Reshaping a minibinder against a Coriobacteriales BirA protein

The starting design is a 64-residue minibinder that lays its first strand along a strand of the target, with a helix packed alongside. The target is a BirA family biotin operon repressor and biotin ligase from Coriobacteriales, or possibly one domain of it. Every structure and binding effect here is computed, and none is measured.

Target sequence: MAIATPGGRADGASRAAGDGRADGPSRAAERVLASVTVRPDVPMQMYTCLPQVLALGLARALAAAGQDGARVAWPNAVALDGEALLRVDVRAGYDEGMFGSCDVVLLADDPRVAPGGEELAHALERASAQWEDRLRRACVVAGPLAPLLDDYFETMDAANERVEVVYPNGRVTARGVLAGLDVWGRASVRTDSGRELSISPEQASIRRERPRA

Starting binder: MRIFVQASPPENGTLIAEIESDDGEIVYLEVKEDIDDDLLAIFSEEQRKEIKEVLKKFLKYFLQ

Folding the sequences together gives this model.
């Protein structure tokens, strides 16, 4: 699982967004509000969950600014009323040490997204530092998201609701209940057949199940 | 020298590296266990060794 953003230039998400159709209301709304580089002093494999860590930090920043209902839309977005309004795009990198190059992207204009770019950048820095501190204090860590797992799921959009697992080509591959996530930041979906699927962000996305009737 | 990685679409299951030289030139390549030295021709031999070691770690952790 890459720490790089789901919307990277070489993946299918970029093709859906980058078909050359920058006209139209939905595409015109995406803007980078903040950019920051974070350098938590943690092993390289821990960076795979940096998107989840930072999205939780953004949700907390919106809550601190008055939006108590802010939720994380797995893996790296923040939603209000089920609508994703912010996304953090993280590119893992190396230049004599590990770093995360982070962009906060506004997905739609909404006055409820009150924090400015500087405040959003500080929120990312704070989230990274708090996560690093928790990892350092632990003697044994089961995975990068372990110290935040309960907080993330408690804030997770669509938690314990019915969802669809959707491949980048739009195909729904499974339906079930969003039952949790694991210490590596993969979403757990309990299917109608009783199987538990572990979904990585680069494999698929998750959305609320559409009404059939 | 800076190295960035990001995943390709899940159906491909690959990592793409963006490697920026000190001069600002950028090389894009798919991260594999064997990387053709010709793809890294603008880098010194020492830099190529470092790139391969770093990308090997990314491959180990970011595609699993």
């Amino acid at each position: 699982m890459a720490i790089a953003t789901p919307g990277g230039r070489a993946d299918g998400a970029s093709r859906a967004a980058g078909d050359g159709r920058a006209d139209g209301p939905s595409r015109a709304a995406e803007r980078v509000l903040a950019s920051v580089t974070v350098r938590p002093d943690v092993p390289m494999q821990m960076y795979t969950c940096l998107p989840q860590v930072l999205a939780l930090g953004l949700a907390r920043a919106l809550a601190a600014a008055g939006q108590d209902g802010a939720r994380v839309a797995w893996p790296n977005a923040v939603a209000l009323d089920g609508e994703a309004l912010l996304r953090v795009d993280v590119r893992a990198g190396y230049d004599e040490g590990m770093f995360g190059s982070c962009d906060v992207v506004l997905l739609a204009d909404d006055p409820r997204v009150a924090p400015g770019g500087e405040e959003l950048a500080h929120a990312l820095e704070r989230a990274s530092a708090q996560w690093e501190d928790r990892l350092r204090r632990a003697c044994v860590v089961a995975g990068p998201l372990a110290p935040l797992l309960d907080d993330y799921f408690e804030t997770m959009d669509a938690a314990n609701e019915r969802v669809e697992v959707v491949y980048p080509n739009g195909r729904v591959t499974a339906r079930g209940v969003l039952a949790g996530l694991d210490v590596w930041g993969r979403a757990s979906v309990r299917t109608d057949s009783g199987r538990e699927l572990s979904i990585s962000p680069e494999q698929a996305s998750i959305r609320r199940e559409r009404p059939r009737a | 020298m800076r190295i960035f990685v990001q995943a390709s679409p899940p159906e491909n299951g690959t990592l793409i590296a963006e490697i920026e030289s000190d001069d600002g030139e950028i090389v894009y390549l798919e991260v594999k266990e064997d990387i053709d030295d010709d793809l890294l021709a603008i880098f010194s031999e020492e830099q190529r060794k470092e790139i391969k070691e770093v990308l090997k770690k990314f491959l180990k952790y970011f595609l699993q």

The binder's Ile3 and Val5 form backbone hydrogen bonds with the target's Tyr94 and Ala92. Its helix brings Val54, Lys57, Phe58, Tyr61 and Phe62 against that strand and the target helix bearing Met44. All substitutions below are in the binder.

1. Loop residue Pro9 grazes target Glu202, and helix residue Glu50 grazes target Tyr94. Is a candidate with proline 9 to valine and glutamate 50 to methionine expected to keep, gain or lose binding? It is likely to lose binding. Both new side chains pack against those same partners, but the binder shifts, Pro10 leaves target Glu202 and Gln203, and Phe62 leaves target Met1. The losses may outweigh the gains.

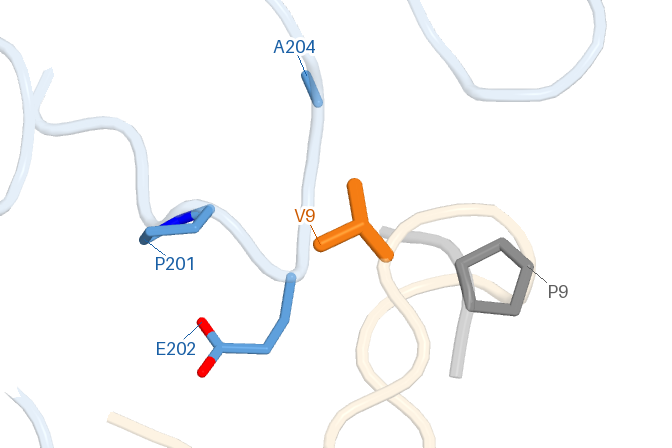
Proline 9 to valine near target Glu202, with the old binder overlaid on the new pose: old side chain gray, new orange, target residues blue. Only one of the repeated predictions is pictured each time, with dashes for its possible hydrogen bonds; the discussion ignores those that don't recur across predictions.

2. Helix residue Tyr61 rests on target Met44 and Gln45. Do tyrosine 61 to glutamate and proline 9 to aspartate improve predicted binding, or are they a liability? They are a large liability. No reliable binding arrangement emerges. Glutamate probably covers methionine poorly, and aspartate may repel target Glu202.

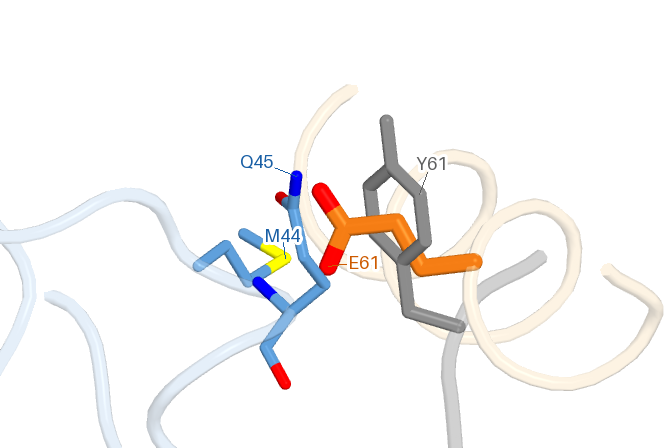
Tyrosine 61 to glutamate, overlaid on the earlier pose by target Met44 and Gln45.

3. In the loop, Glu11 brushes target Pro168, much as Pro9 brushes Glu202. How does predicted binding respond to proline 9 to asparagine with glutamate 11 to lysine? It is impaired, and the binder's placement becomes uncertain. Such faint contacts explain little, though losing proline may loosen the loop.

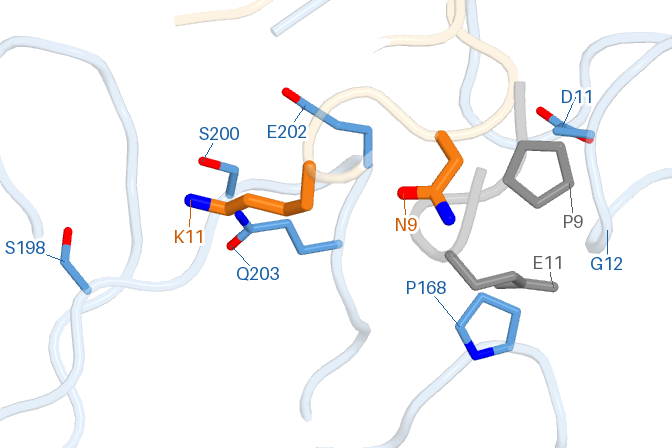
Proline 9 to asparagine and glutamate 11 to lysine, overlaid on the earlier pose near target Pro168 and Glu202.

4. Gln6, in the first strand, packs against target Ala4. Good or bad for modelled binding: glutamine 6 to histidine with proline 9 to asparagine? Bad. The binder moves, His6 only skims target Ile3 and Arg91, and Asn9 finds no lasting partner. Thinner contact at both positions may be responsible.

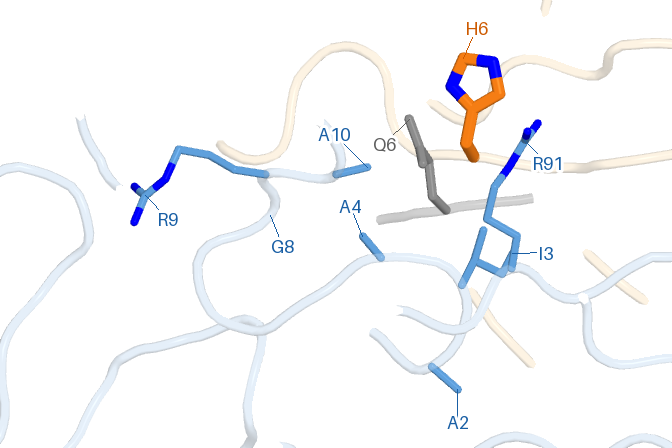
Glutamine 6 to histidine near target Ile3, Ala4 and Arg91.

5. Strand residue Arg2 forms a salt bridge with target Asp95 and packs on Phe99, close to the like-charged Arg39. Loop residue Pro10 lies against target Pro168, Glu202 and Gln203. Should arginine 2 to phenylalanine with proline 10 to arginine make the binder stick better? No, predicted binding is much worse, with no dependable pose. Phenylalanine cannot form the salt bridge, though the loop substitution may also contribute.

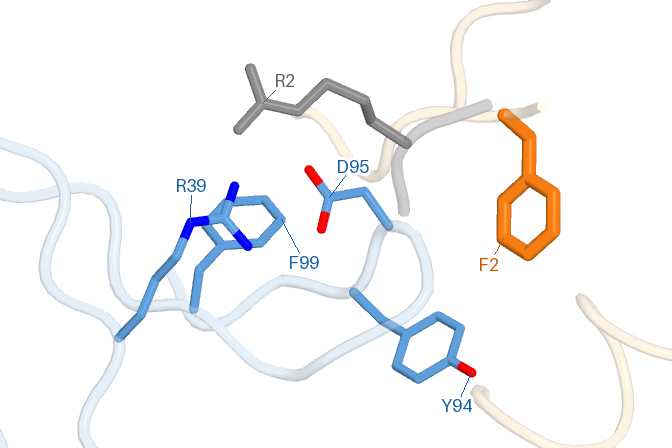
Arginine 2 to phenylalanine, overlaid on the earlier pose by target Arg39, Asp95 and Phe99.

6. Like Arg2, Glu18 in the second strand makes a salt bridge, in its case with target Arg91. Would arginine 2 to lysine with glutamate 18 to glutamine keep, gain or lose binding? A loss is predicted. In a shifted pose, Lys2 merely packs on Asp95 and Gln18 hydrogen-bonds to Arg91. Giving up both salt bridges and the Phe99 contact is a plausible cause.

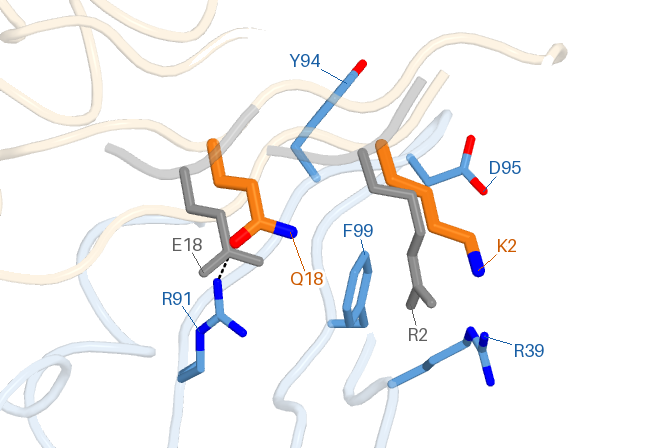
Arginine 2 to lysine and glutamate 18 to glutamine by target Asp95 and Arg91.

7. Strand residue Phe4 sits on target Arg91 and Phe99, and Tyr61 on target Met44 and Gln45. Are phenylalanine 4 to leucine and tyrosine 61 to phenylalanine a help or a liability? They improve predicted binding, and this becomes the best design so far. Both positions keep their partners as the binder shifts. Gln6 gains target Arg91, Arg2 escapes target Arg39, and Pro10 stops packing on target Glu202 and Gln203. Smaller, nonpolar side chains may seat the binder better, but neither substitution can be credited alone.

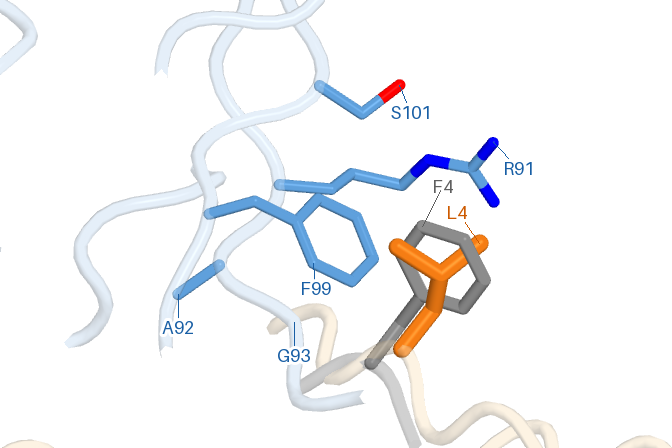
Phenylalanine 4 to leucine by target Arg91 and Phe99.

8. With Leu4 and Phe61 carried forward, loop residues Ser8 and Gly13 have no stable target contact. What is the computed effect of serine 8 to glutamate with glycine 13 to proline? Binding is greatly impaired, and no trustworthy pose remains. Contacts offer no explanation, but proline may forbid a backbone shape that glycine allows.

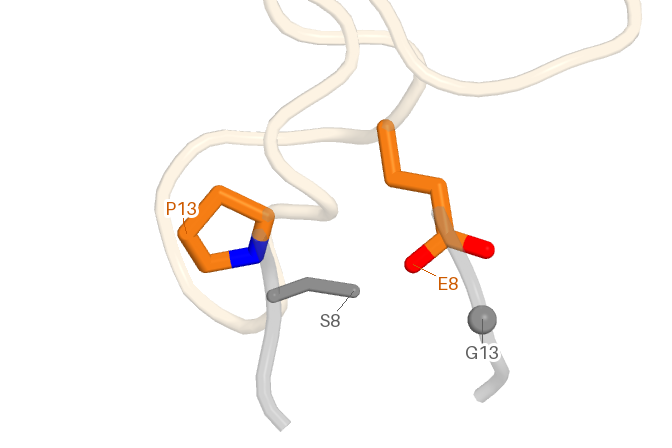
Serine 8 to glutamate and glycine 13 to proline, overlaid on the earlier pose with no target residue nearby.

9. Pro9 now also lacks a steady partner. Good or bad for predicted binding: proline 9 to isoleucine with glycine 13 to proline? Very bad. Again the binder cannot be placed reliably. Pro13 is shared with the previous candidate, which suggests loop strain without isolating it.

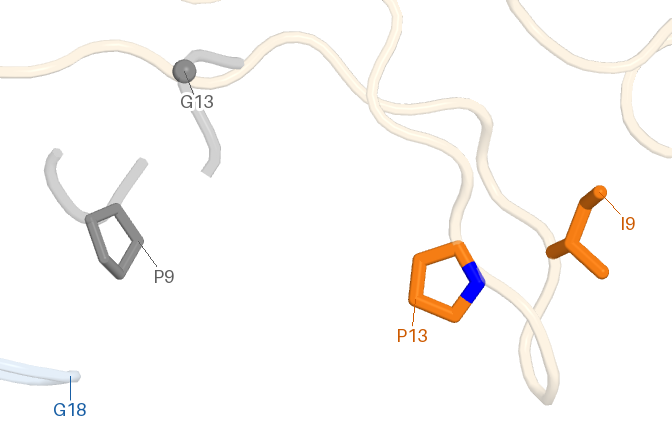
Glycine 13 to proline and proline 9 to isoleucine, overlaid on the earlier pose near target Gly18.

10. Ile3 pairs its backbone with target Tyr94, while Leu4 covers target Arg91 and Phe99. Do isoleucine 3 to lysine and leucine 4 to glutamate tighten modelled binding? No, they make it far worse, leaving no credible pose. Although glutamate could attract Arg91, two charges probably disrupt the nonpolar packing that supports this strand.

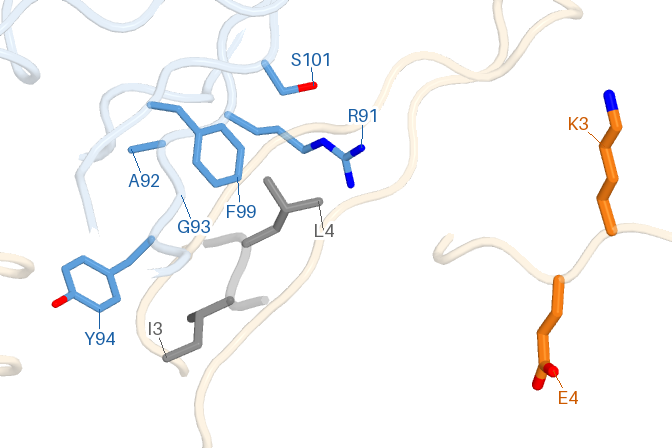
Isoleucine 3 to lysine and leucine 4 to glutamate, overlaid on the earlier pose by target Arg91, Tyr94 and Phe99.

11. Helix residue Phe62 nestles against target Tyr47, Thr48 and Ala92, and Ile3 pairs with Tyr94. Is binding expected to survive phenylalanine 62 to alanine with isoleucine 3 to aspartate? A large loss is likely, and the pose is unresolved. Alanine would leave a gap, and aspartate is a poor strand former.

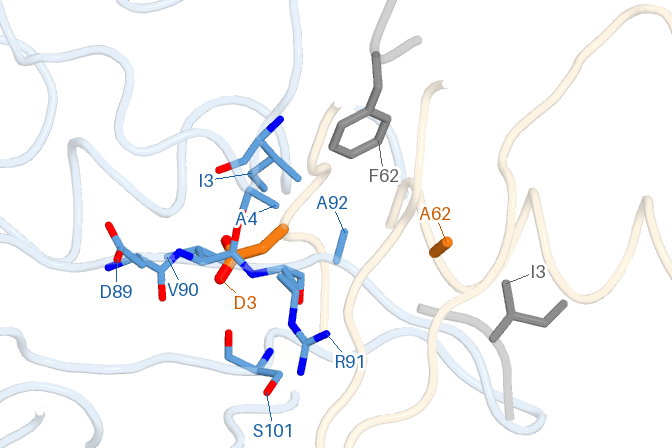
Phenylalanine 62 to alanine and isoleucine 3 to aspartate, overlaid on the earlier pose near target Val90, Arg91 and Ala92.

12. Neither Glu11 nor Leu63, in a loop near the binder's end, steadily touches the target. Do glutamate 11 to lysine and leucine 63 to lysine help or hinder? They hinder predicted binding. Neither lysine finds a partner, although the binder shifts and Ala7 gains packing and a backbone hydrogen bond with target Val90. The contacts do not account for the decline.

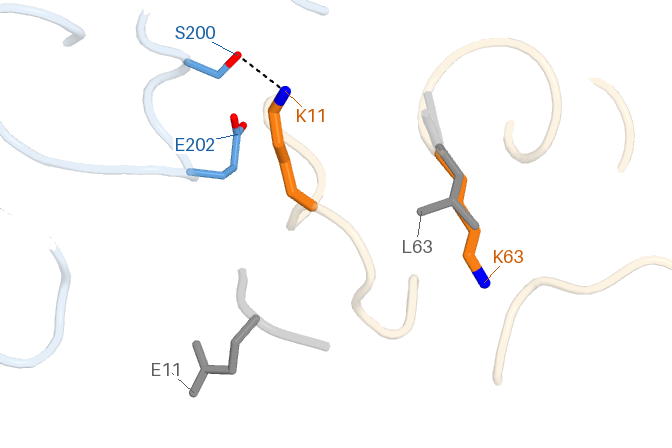
Glutamate 11 to lysine and leucine 63 to lysine near target Ser200 and Glu202, with the old binder overlaid on the new pose.

13. Arg2 now packs on target Asp95 and Phe99, while Leu63 has no regular partner. What happens to computed binding with arginine 2 to glutamate and leucine 63 to phenylalanine? It is severely impaired. Glu2 keeps both contacts but puts negative charge beside Asp95, and Gln6 loses target Arg91. Phe63 reaches target Glu202, and Ala7 and Ser8 pair with target Val90, yet the repulsion may outweigh these additions.

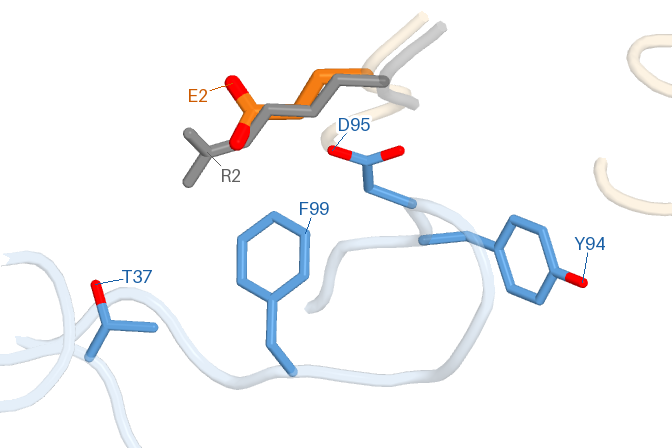
Arginine 2 to glutamate by target Asp95 and Phe99.

14. Ser8 has no steady contact, and Pro10 only grazes target Pro168 and Glu202. Good or bad for predicted binding: serine 8 to glutamate with proline 10 to glycine? Good, and this becomes the best design so far. Glu8 remains unpartnered and Gly10 brushes Pro168, but the binder shifts and Val5 gains packing on target Ala92. A more flexible loop may let the strand settle. Glu8 is evidently tolerable here, adding suspicion to Pro13 in candidate 8.

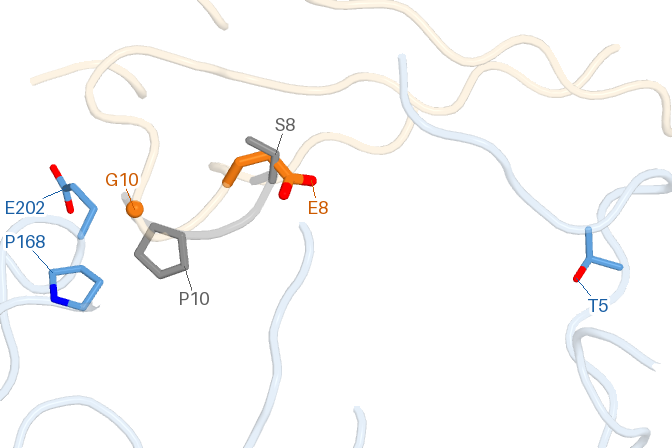
Proline 10 to glycine and serine 8 to glutamate near target Thr5, Pro168 and Glu202.

15. In the helix, Phe58 packs against target Met44, Ala92, Gly93 and Met98, while Glu50 skims target Tyr94. With Glu8 and Gly10 retained, should phenylalanine 58 to methionine and glutamate 50 to aspartate make the binder stick better? No, predicted binding is far worse, with no convincing pose. Methionine probably fills this hollow less well than a flat ring, and aspartate may weaken the helix.

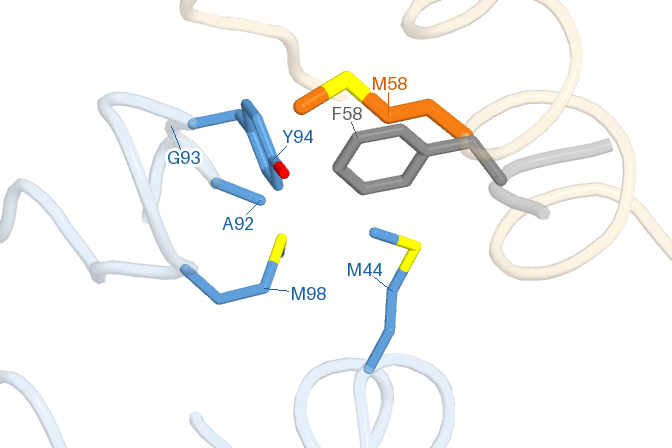
Phenylalanine 58 to methionine by target Met44, Ala92, Gly93 and Met98.

The best design overall is candidate 14, carrying Leu4, Glu8, Gly10 and Phe61. It is predicted to bind far better than the start, with a confidently modelled interface.

Final binder: MRILVQAEPGENGTLIAEIESDDGEIVYLEVKEDIDDDLLAIFSEEQRKEIKEVLKKFLKFFLQ

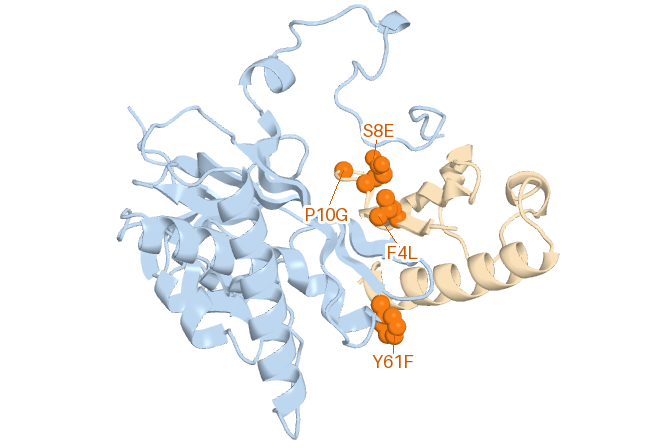
The final complex, with the target pale blue, the binder pale orange and the substituted side chains as orange spheres.

Since every substitution comes paired, preferences at single positions are inferences. The predictions favor a binder strand with nonpolar Ile3 and Val5 backbone-bonded to target Tyr94 and Ala92, and leucine at position 4 over target Arg91 and Phe99. They favor arginine at 2 beside target Asp95, with Gln6 and a negative Glu18 at target Arg91. On the helix, they favor phenylalanines at 58, 61 and 62 covering the patch around target Met44, Tyr47 and Ala92, flanked by Val54 and Lys57. The loop needs little target contact and fares best with Glu8, Pro9, Gly10 and Gly13. The predictions argue against charges at 3 and 4, an acid at 2 or 61, proline at 13, and losing the helix's aromatic rings.